# Reading a minibinder's interface with a YolD-like protein

A lone tryptophan sits on a helix of the YolD-like protein from Alicyclobacillus, within a site that also takes in nearby strands and loops. That site is the target of a 64-residue helical minibinder.

Target sequence: MAKKKQQTAVEDPESRINGLTEAEWHEISVLIGEAIEAETPVRITLKSKLGDKVLEGVPFVKDSRLYLRSEEGSTVQVPLERMAKVEEAVRY

Starting binder: MNKGYVSKEMGYTALGIALMVLSGKKEFSKEEREKYIKILEVVIENANVLQKSFLKDALRELKQ

Every structure and outcome here reflects a model's prediction, with nothing measured in a laboratory. Each candidate makes one substitution in the binder and is compared with the parent sequence, the best design up to that point.

## 1. p.Glu27Thr

Binder Glu27 lies in a loop and has no steady contact with the target. With threonine, predicted binding is essentially unchanged, and the parent sequence stays. Thr27 finds no partner either, although binder Met20 and Lys25 now meet target Ile17.

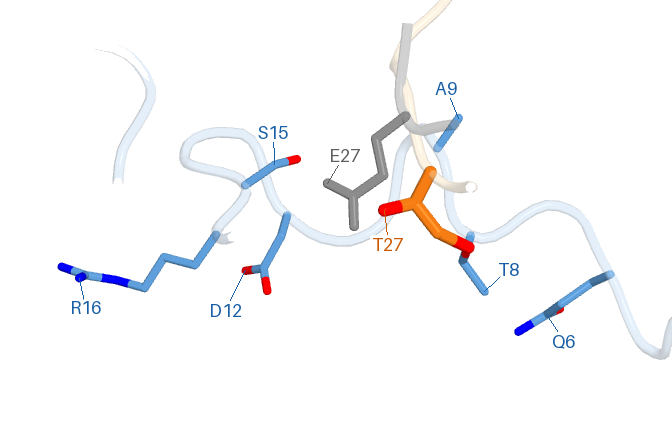
Position 27 in p.Glu27Thr, with the old side chain gray, the new one orange, and target residues including Ser15 and Arg16 blue. Only one of the repeated predictions is pictured each time, with dashes for its possible hydrogen bonds; the description keeps to bonds found in a majority of the models.

## 2. p.Leu15Val

Leu15, in the binder's first helix, rests against target Ser29. Valine makes the modelled interaction far weaker, and no reliable bound arrangement emerges. Shorter and branched close to the backbone, it probably cannot fill leucine's space.

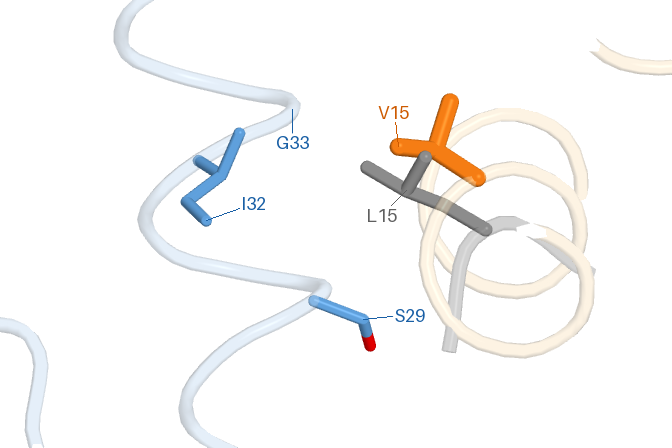
The p.Leu15Val substitution beside target Ser29, Ile32 and Gly33.

## 3. p.Tyr36Asn

From the binder's second helix, Tyr36 hydrogen-bonds to target Glu22. Asparagine is predicted to be harmless, though it is not adopted. Asn36 has no steady target contact, which suggests that the bond contributes little.

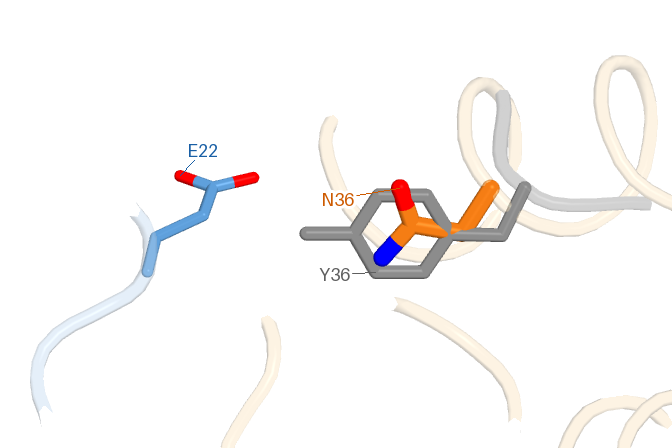
The p.Tyr36Asn substitution with target Glu22.

## 4. p.Asp57Glu

Asp57, in the binder's third helix, touches target Ser64 and hydrogen-bonds to it. Predicted affinity holds about level with glutamate, so aspartate stays. Glu57 keeps the contact without the bond, while binder Met20, Ser23 and Gln51 pick up target Ile17, Asn18 and Val61, respectively. These changes may offset one another.

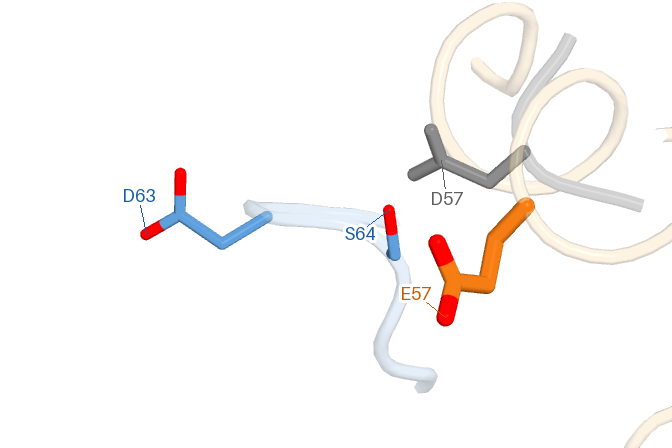
Target Asp63 and Ser64 alongside p.Asp57Glu.

## 5. p.Leu22Pro

Binder Leu22 only grazes target Ser64 and Leu80. The proline candidate is far inferior by the score and cannot be placed reliably on the target. Proline lacks the backbone amide hydrogen used in helical bonding, so it probably distorts the first helix.

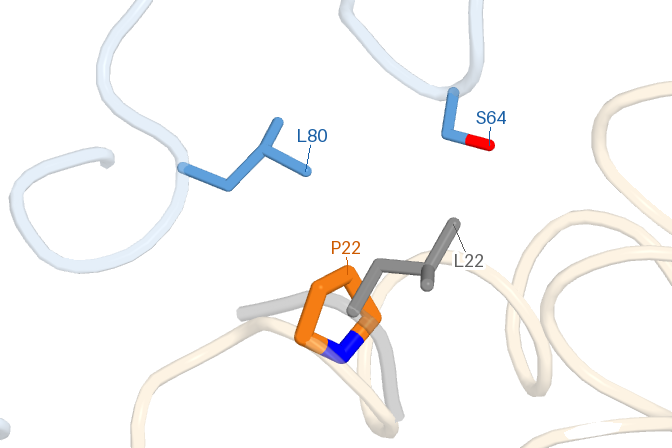
The p.Leu22Pro variant overlaid on the parent's pose, near target Ser64 and Leu80.

## 6. p.Phe54Met

Phe54, in the binder's third helix, lies against target Val61, Ser64, Arg65 and Leu80. Predicted affinity increases with methionine, and this candidate becomes the parent sequence. Met54 exchanges target Leu80 for Leu66, and binder Gln51 gains contact with target Val61. A flexible nonpolar chain may follow this strand surface better than a rigid ring.

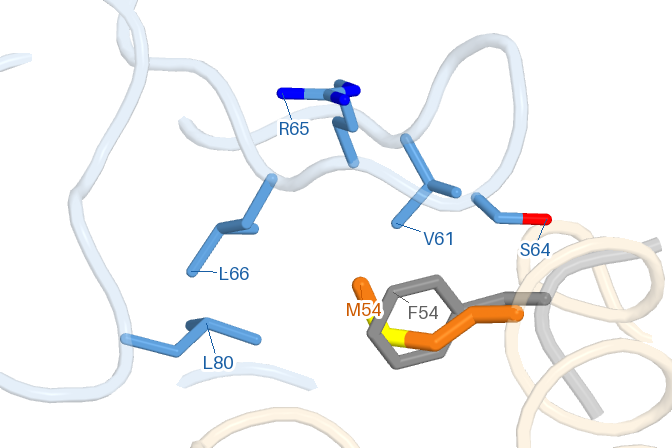
The p.Phe54Met substitution among target Val61, Ser64, Arg65, Leu66 and Leu80.

## 7. p.Tyr12Ser

Tyr12, in the binder's first helix, covers target Val30, Gly33 and Glu34 and makes a backbone hydrogen bond to target Ser29. Serine sharply reduces predicted binding, leaving no dependable pose. Glycine leaves a hollow on a helix surface, which a ring can plausibly cover and little serine cannot.

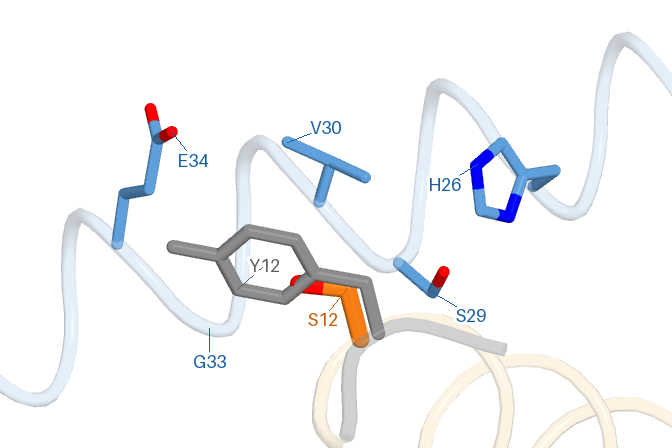
Target Ser29, Val30, Gly33 and Glu34 around p.Tyr12Ser.

## 8. p.Leu15Ser

Serine replaces binder Leu15, the neighbor of target Ser29. The substitution is predicted to be very harmful, and the binder's placement becomes uncertain. Although serine could in principle hydrogen-bond to its neighbor, leucine's nonpolar reach seems to matter more.

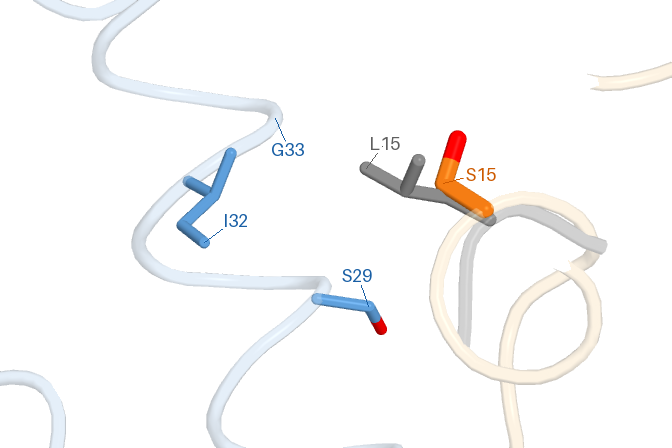
The p.Leu15Ser variant laid onto the parent's pose, with target Ser29, Ile32 and Gly33.

## 9. p.Lys26Ile

Lys26 occupies a binder loop without a consistent target partner. Isoleucine is inferior by the score. It reaches target Arg16, but binder Ser23 loses contact with the target's tryptophan, Trp25. The new contact may come at the expense of a more useful one.

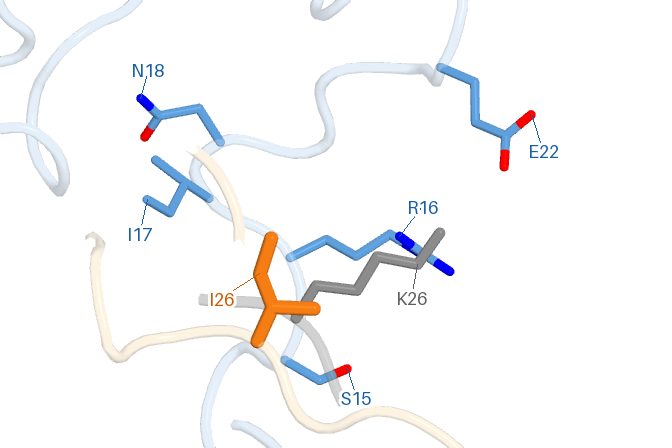
The p.Lys26Ile substitution near target Arg16, Ile17 and Asn18.

## 10. p.Glu9Val

Early in the binder's first helix, Glu9 just brushes target His26. The modelled interaction gets weaker with valine, which has no steady target contact. The contacts explain little here, though valine's low preference for helices could contribute.

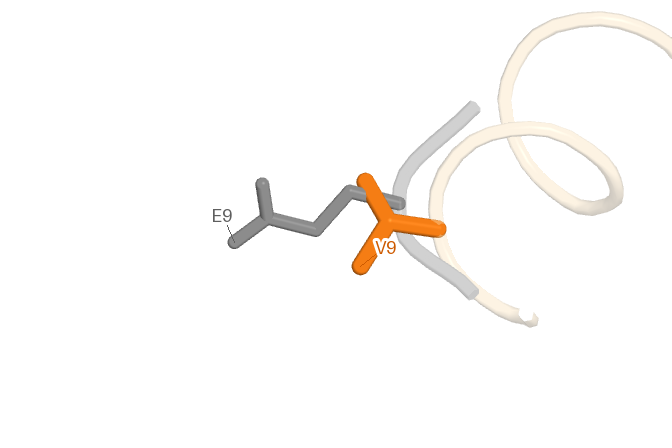
The p.Glu9Val substitution, with no target residue close enough to draw.

## 11. p.Leu50Tyr

Binder Leu50 leans on target Ile36 from a loop. Tyrosine leaves predicted binding about the same and is not carried forward. It retains Ile36, adds target Glu37 and hydrogen-bonds to the backbone of target Gly33. Extra contacts need not bring a net gain, perhaps because polar groups must shed water to make them.

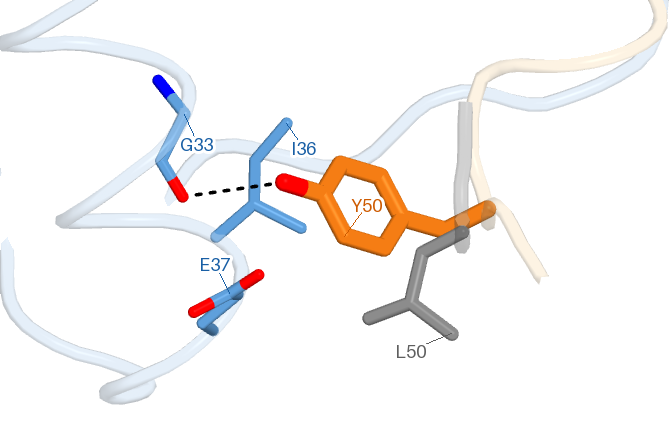
Target Gly33, Ile36 and Glu37 beside p.Leu50Tyr.

## 12. p.Tyr12Arg

Arginine takes the place of the binder ring that spans target Val30, Gly33 and Glu34. Predicted affinity decreases steeply. Arg12 preserves the backbone bond to target Ser29 and the Val30 contact but loses Gly33 and Glu34. Length and positive charge apparently cannot replace a broad aromatic face, even beside a glutamate.

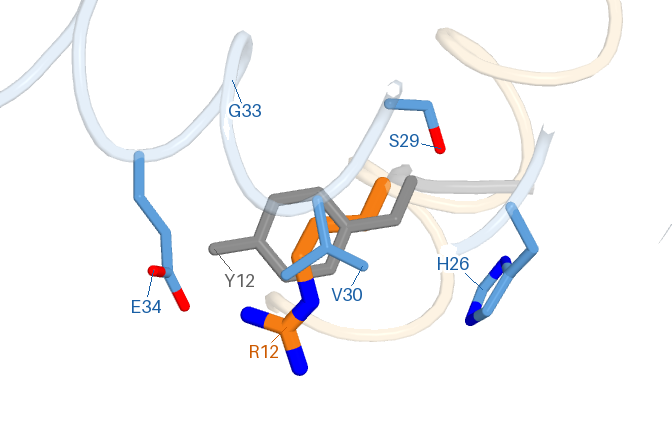
The p.Tyr12Arg substitution facing target Ser29, Val30, Gly33 and Glu34.

## 13. p.Ser23Thr

Late in the binder's first helix, Ser23 touches target Trp25 and Leu80. Threonine is far superior by the score and enters the parent sequence. It keeps both contacts and adds target Ile17. Binder Leu19 and Met20 also reach target Met83 and Ile17, respectively, and binder Lys25 hydrogen-bonds to target Asn18. The extra methyl group probably fills a gap and helps seat the helix.

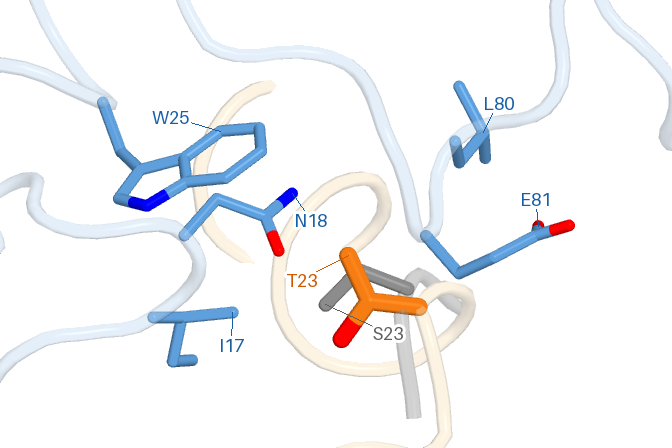
The p.Ser23Thr substitution among target Ile17, Asn18, Trp25 and Leu80.

## 14. p.Tyr12Glu

Binder Tyr12, lying across target Val30, Gly33 and Glu34, now becomes glutamate. The modelled interaction gets much weaker, with no trustworthy pose. Loss of the ring is again the likely cause, possibly compounded by repulsion from Glu34.

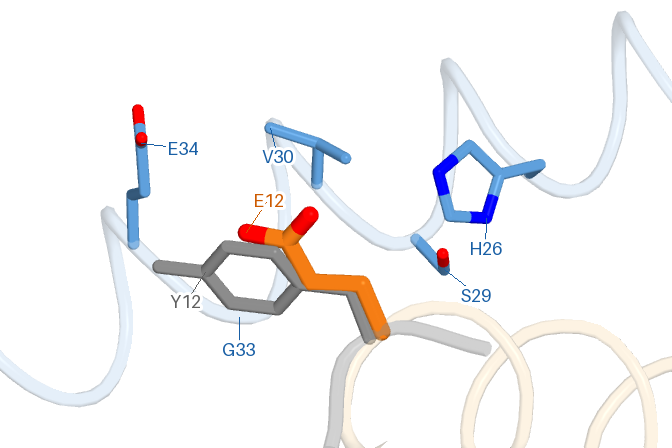
The p.Tyr12Glu variant superimposed on the parent's pose, by target Val30, Gly33 and Glu34.

## 15. p.Leu19Ala

Binder Leu19 nestles among target Trp25, Ser29, Leu80 and Met83. Predicted binding is greatly reduced with alanine, and no convincing complex results. A single methyl group presumably leaves this mostly hydrophobic pocket unfilled.

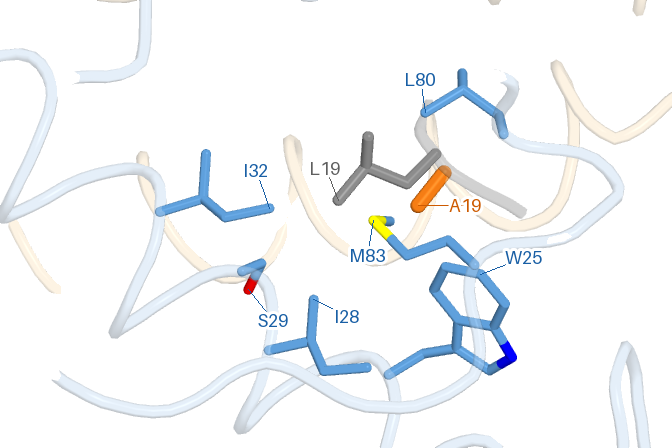
The p.Leu19Ala variant placed on the parent's pose, with target Trp25, Ser29, Leu80 and Met83.

## 16. p.Gln51Tyr

Gln51, in the loop before the binder's third helix, contacts target Val61. Tyrosine improves predicted binding and joins the parent sequence. Its partner is still Val61, so the gain may reflect a ring covering that nonpolar side chain better than an amide does.

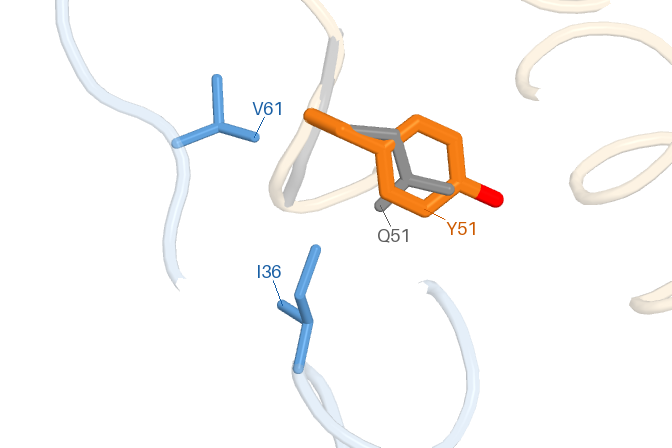
Target Ile36 and Val61 next to p.Gln51Tyr.

## 17. p.Leu19Val

Valine replaces binder Leu19 in the pocket of target Trp25, Ser29, Leu80 and Met83. A large decrease in predicted affinity follows. Val19 reaches only Trp25, which binder Thr23 no longer touches. New contacts from binder Tyr12 to target Glu37 and from Thr23 to target Glu81 do not compensate. As with alanine, the side chain appears too short.

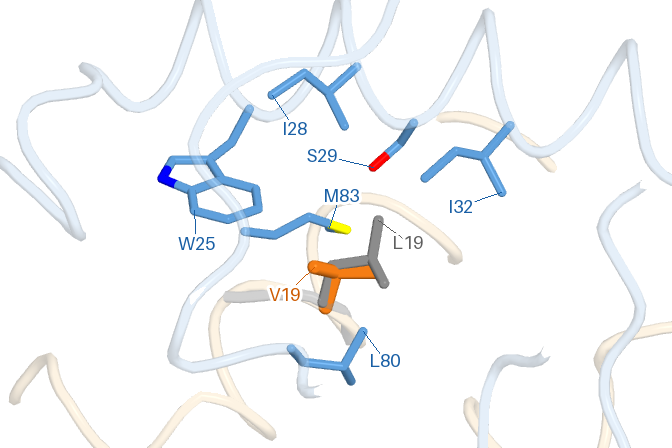
The p.Leu19Val substitution amid target Trp25, Ser29, Leu80 and Met83.

## 18. p.Glu9Gln

Glutamine removes the charge of binder Glu9, which skims target His26. The substitution is predicted to be neutral and is not retained. Gln9 makes the same marginal contact. Taken with the valine result, this suggests that a polar, helix-friendly residue matters more here than charge.

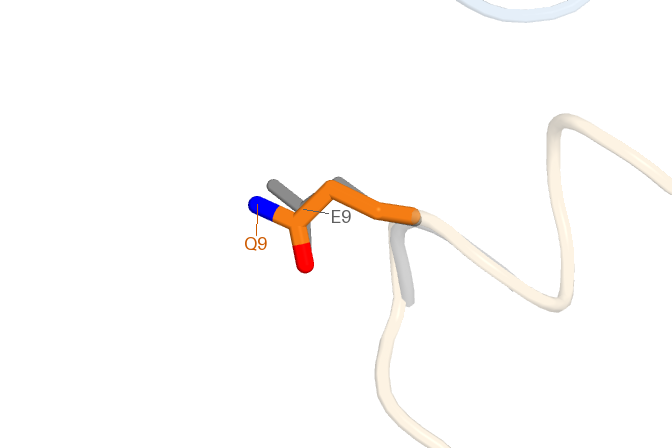
A close view of p.Glu9Gln, with no target residue in drawing range.

## 19. p.Met54Tyr

In the current parent sequence, Met54 sits against target Val61 and Ser64. Tyrosine proves far inferior by the score. It keeps both partners and adds target Arg65 and Leu66, so the contacts alone do not explain the drop. As with phenylalanine, a rigid ring may fit awkwardly, and the hydroxyl may be costly to bury.

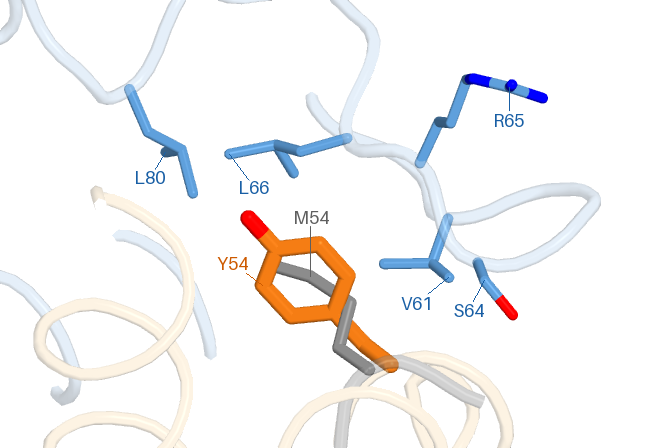
Target Val61, Ser64, Arg65 and Leu66 surrounding p.Met54Tyr.

## What the target wants from a binder

The best design of the series is candidate 16, carrying p.Ser23Thr/p.Gln51Tyr/p.Phe54Met. It is far superior to the start by the score, and its interface is predicted with confidence.

Final binder: MNKGYVSKEMGYTALGIALMVLTGKKEFSKEEREKYIKILEVVIENANVLYKSMLKDALRELKQ

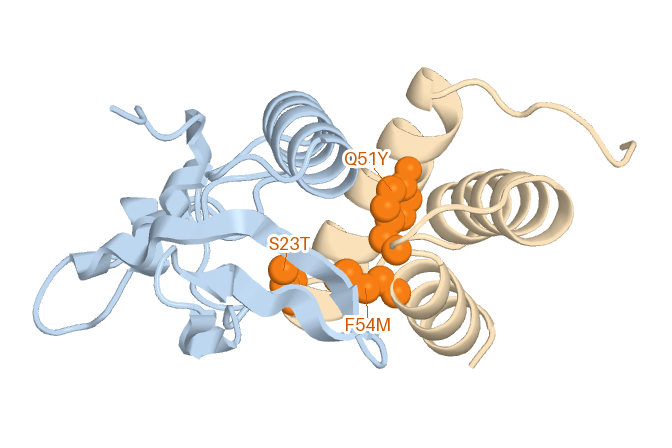
The whole final complex, with the target pale blue, the binder pale orange and side chains that differ from the start as orange spheres.

The predictions favor a first helix fitted closely to the target helix bearing Trp25. On the binder, that means an aromatic ring at position 12 over target Gly33, leucine at 15 against target Ser29, leucine at 19 reaching target Trp25, Leu80 and Met83, and threonine at 23 beside target Ile17. At the second patch, around target Val61 and Ser64, they favor tyrosine at binder position 51 and flexible methionine at 54.

Binder positions 27, 36, 50 and 57 tolerate the substitutions tried, and position 9 accepts glutamate or glutamine. The predictions argue against shortening either key leucine, giving up the ring at 12, putting a ring at 54 or placing proline in the first helix, and less strongly against valine at 9 or isoleucine at 26.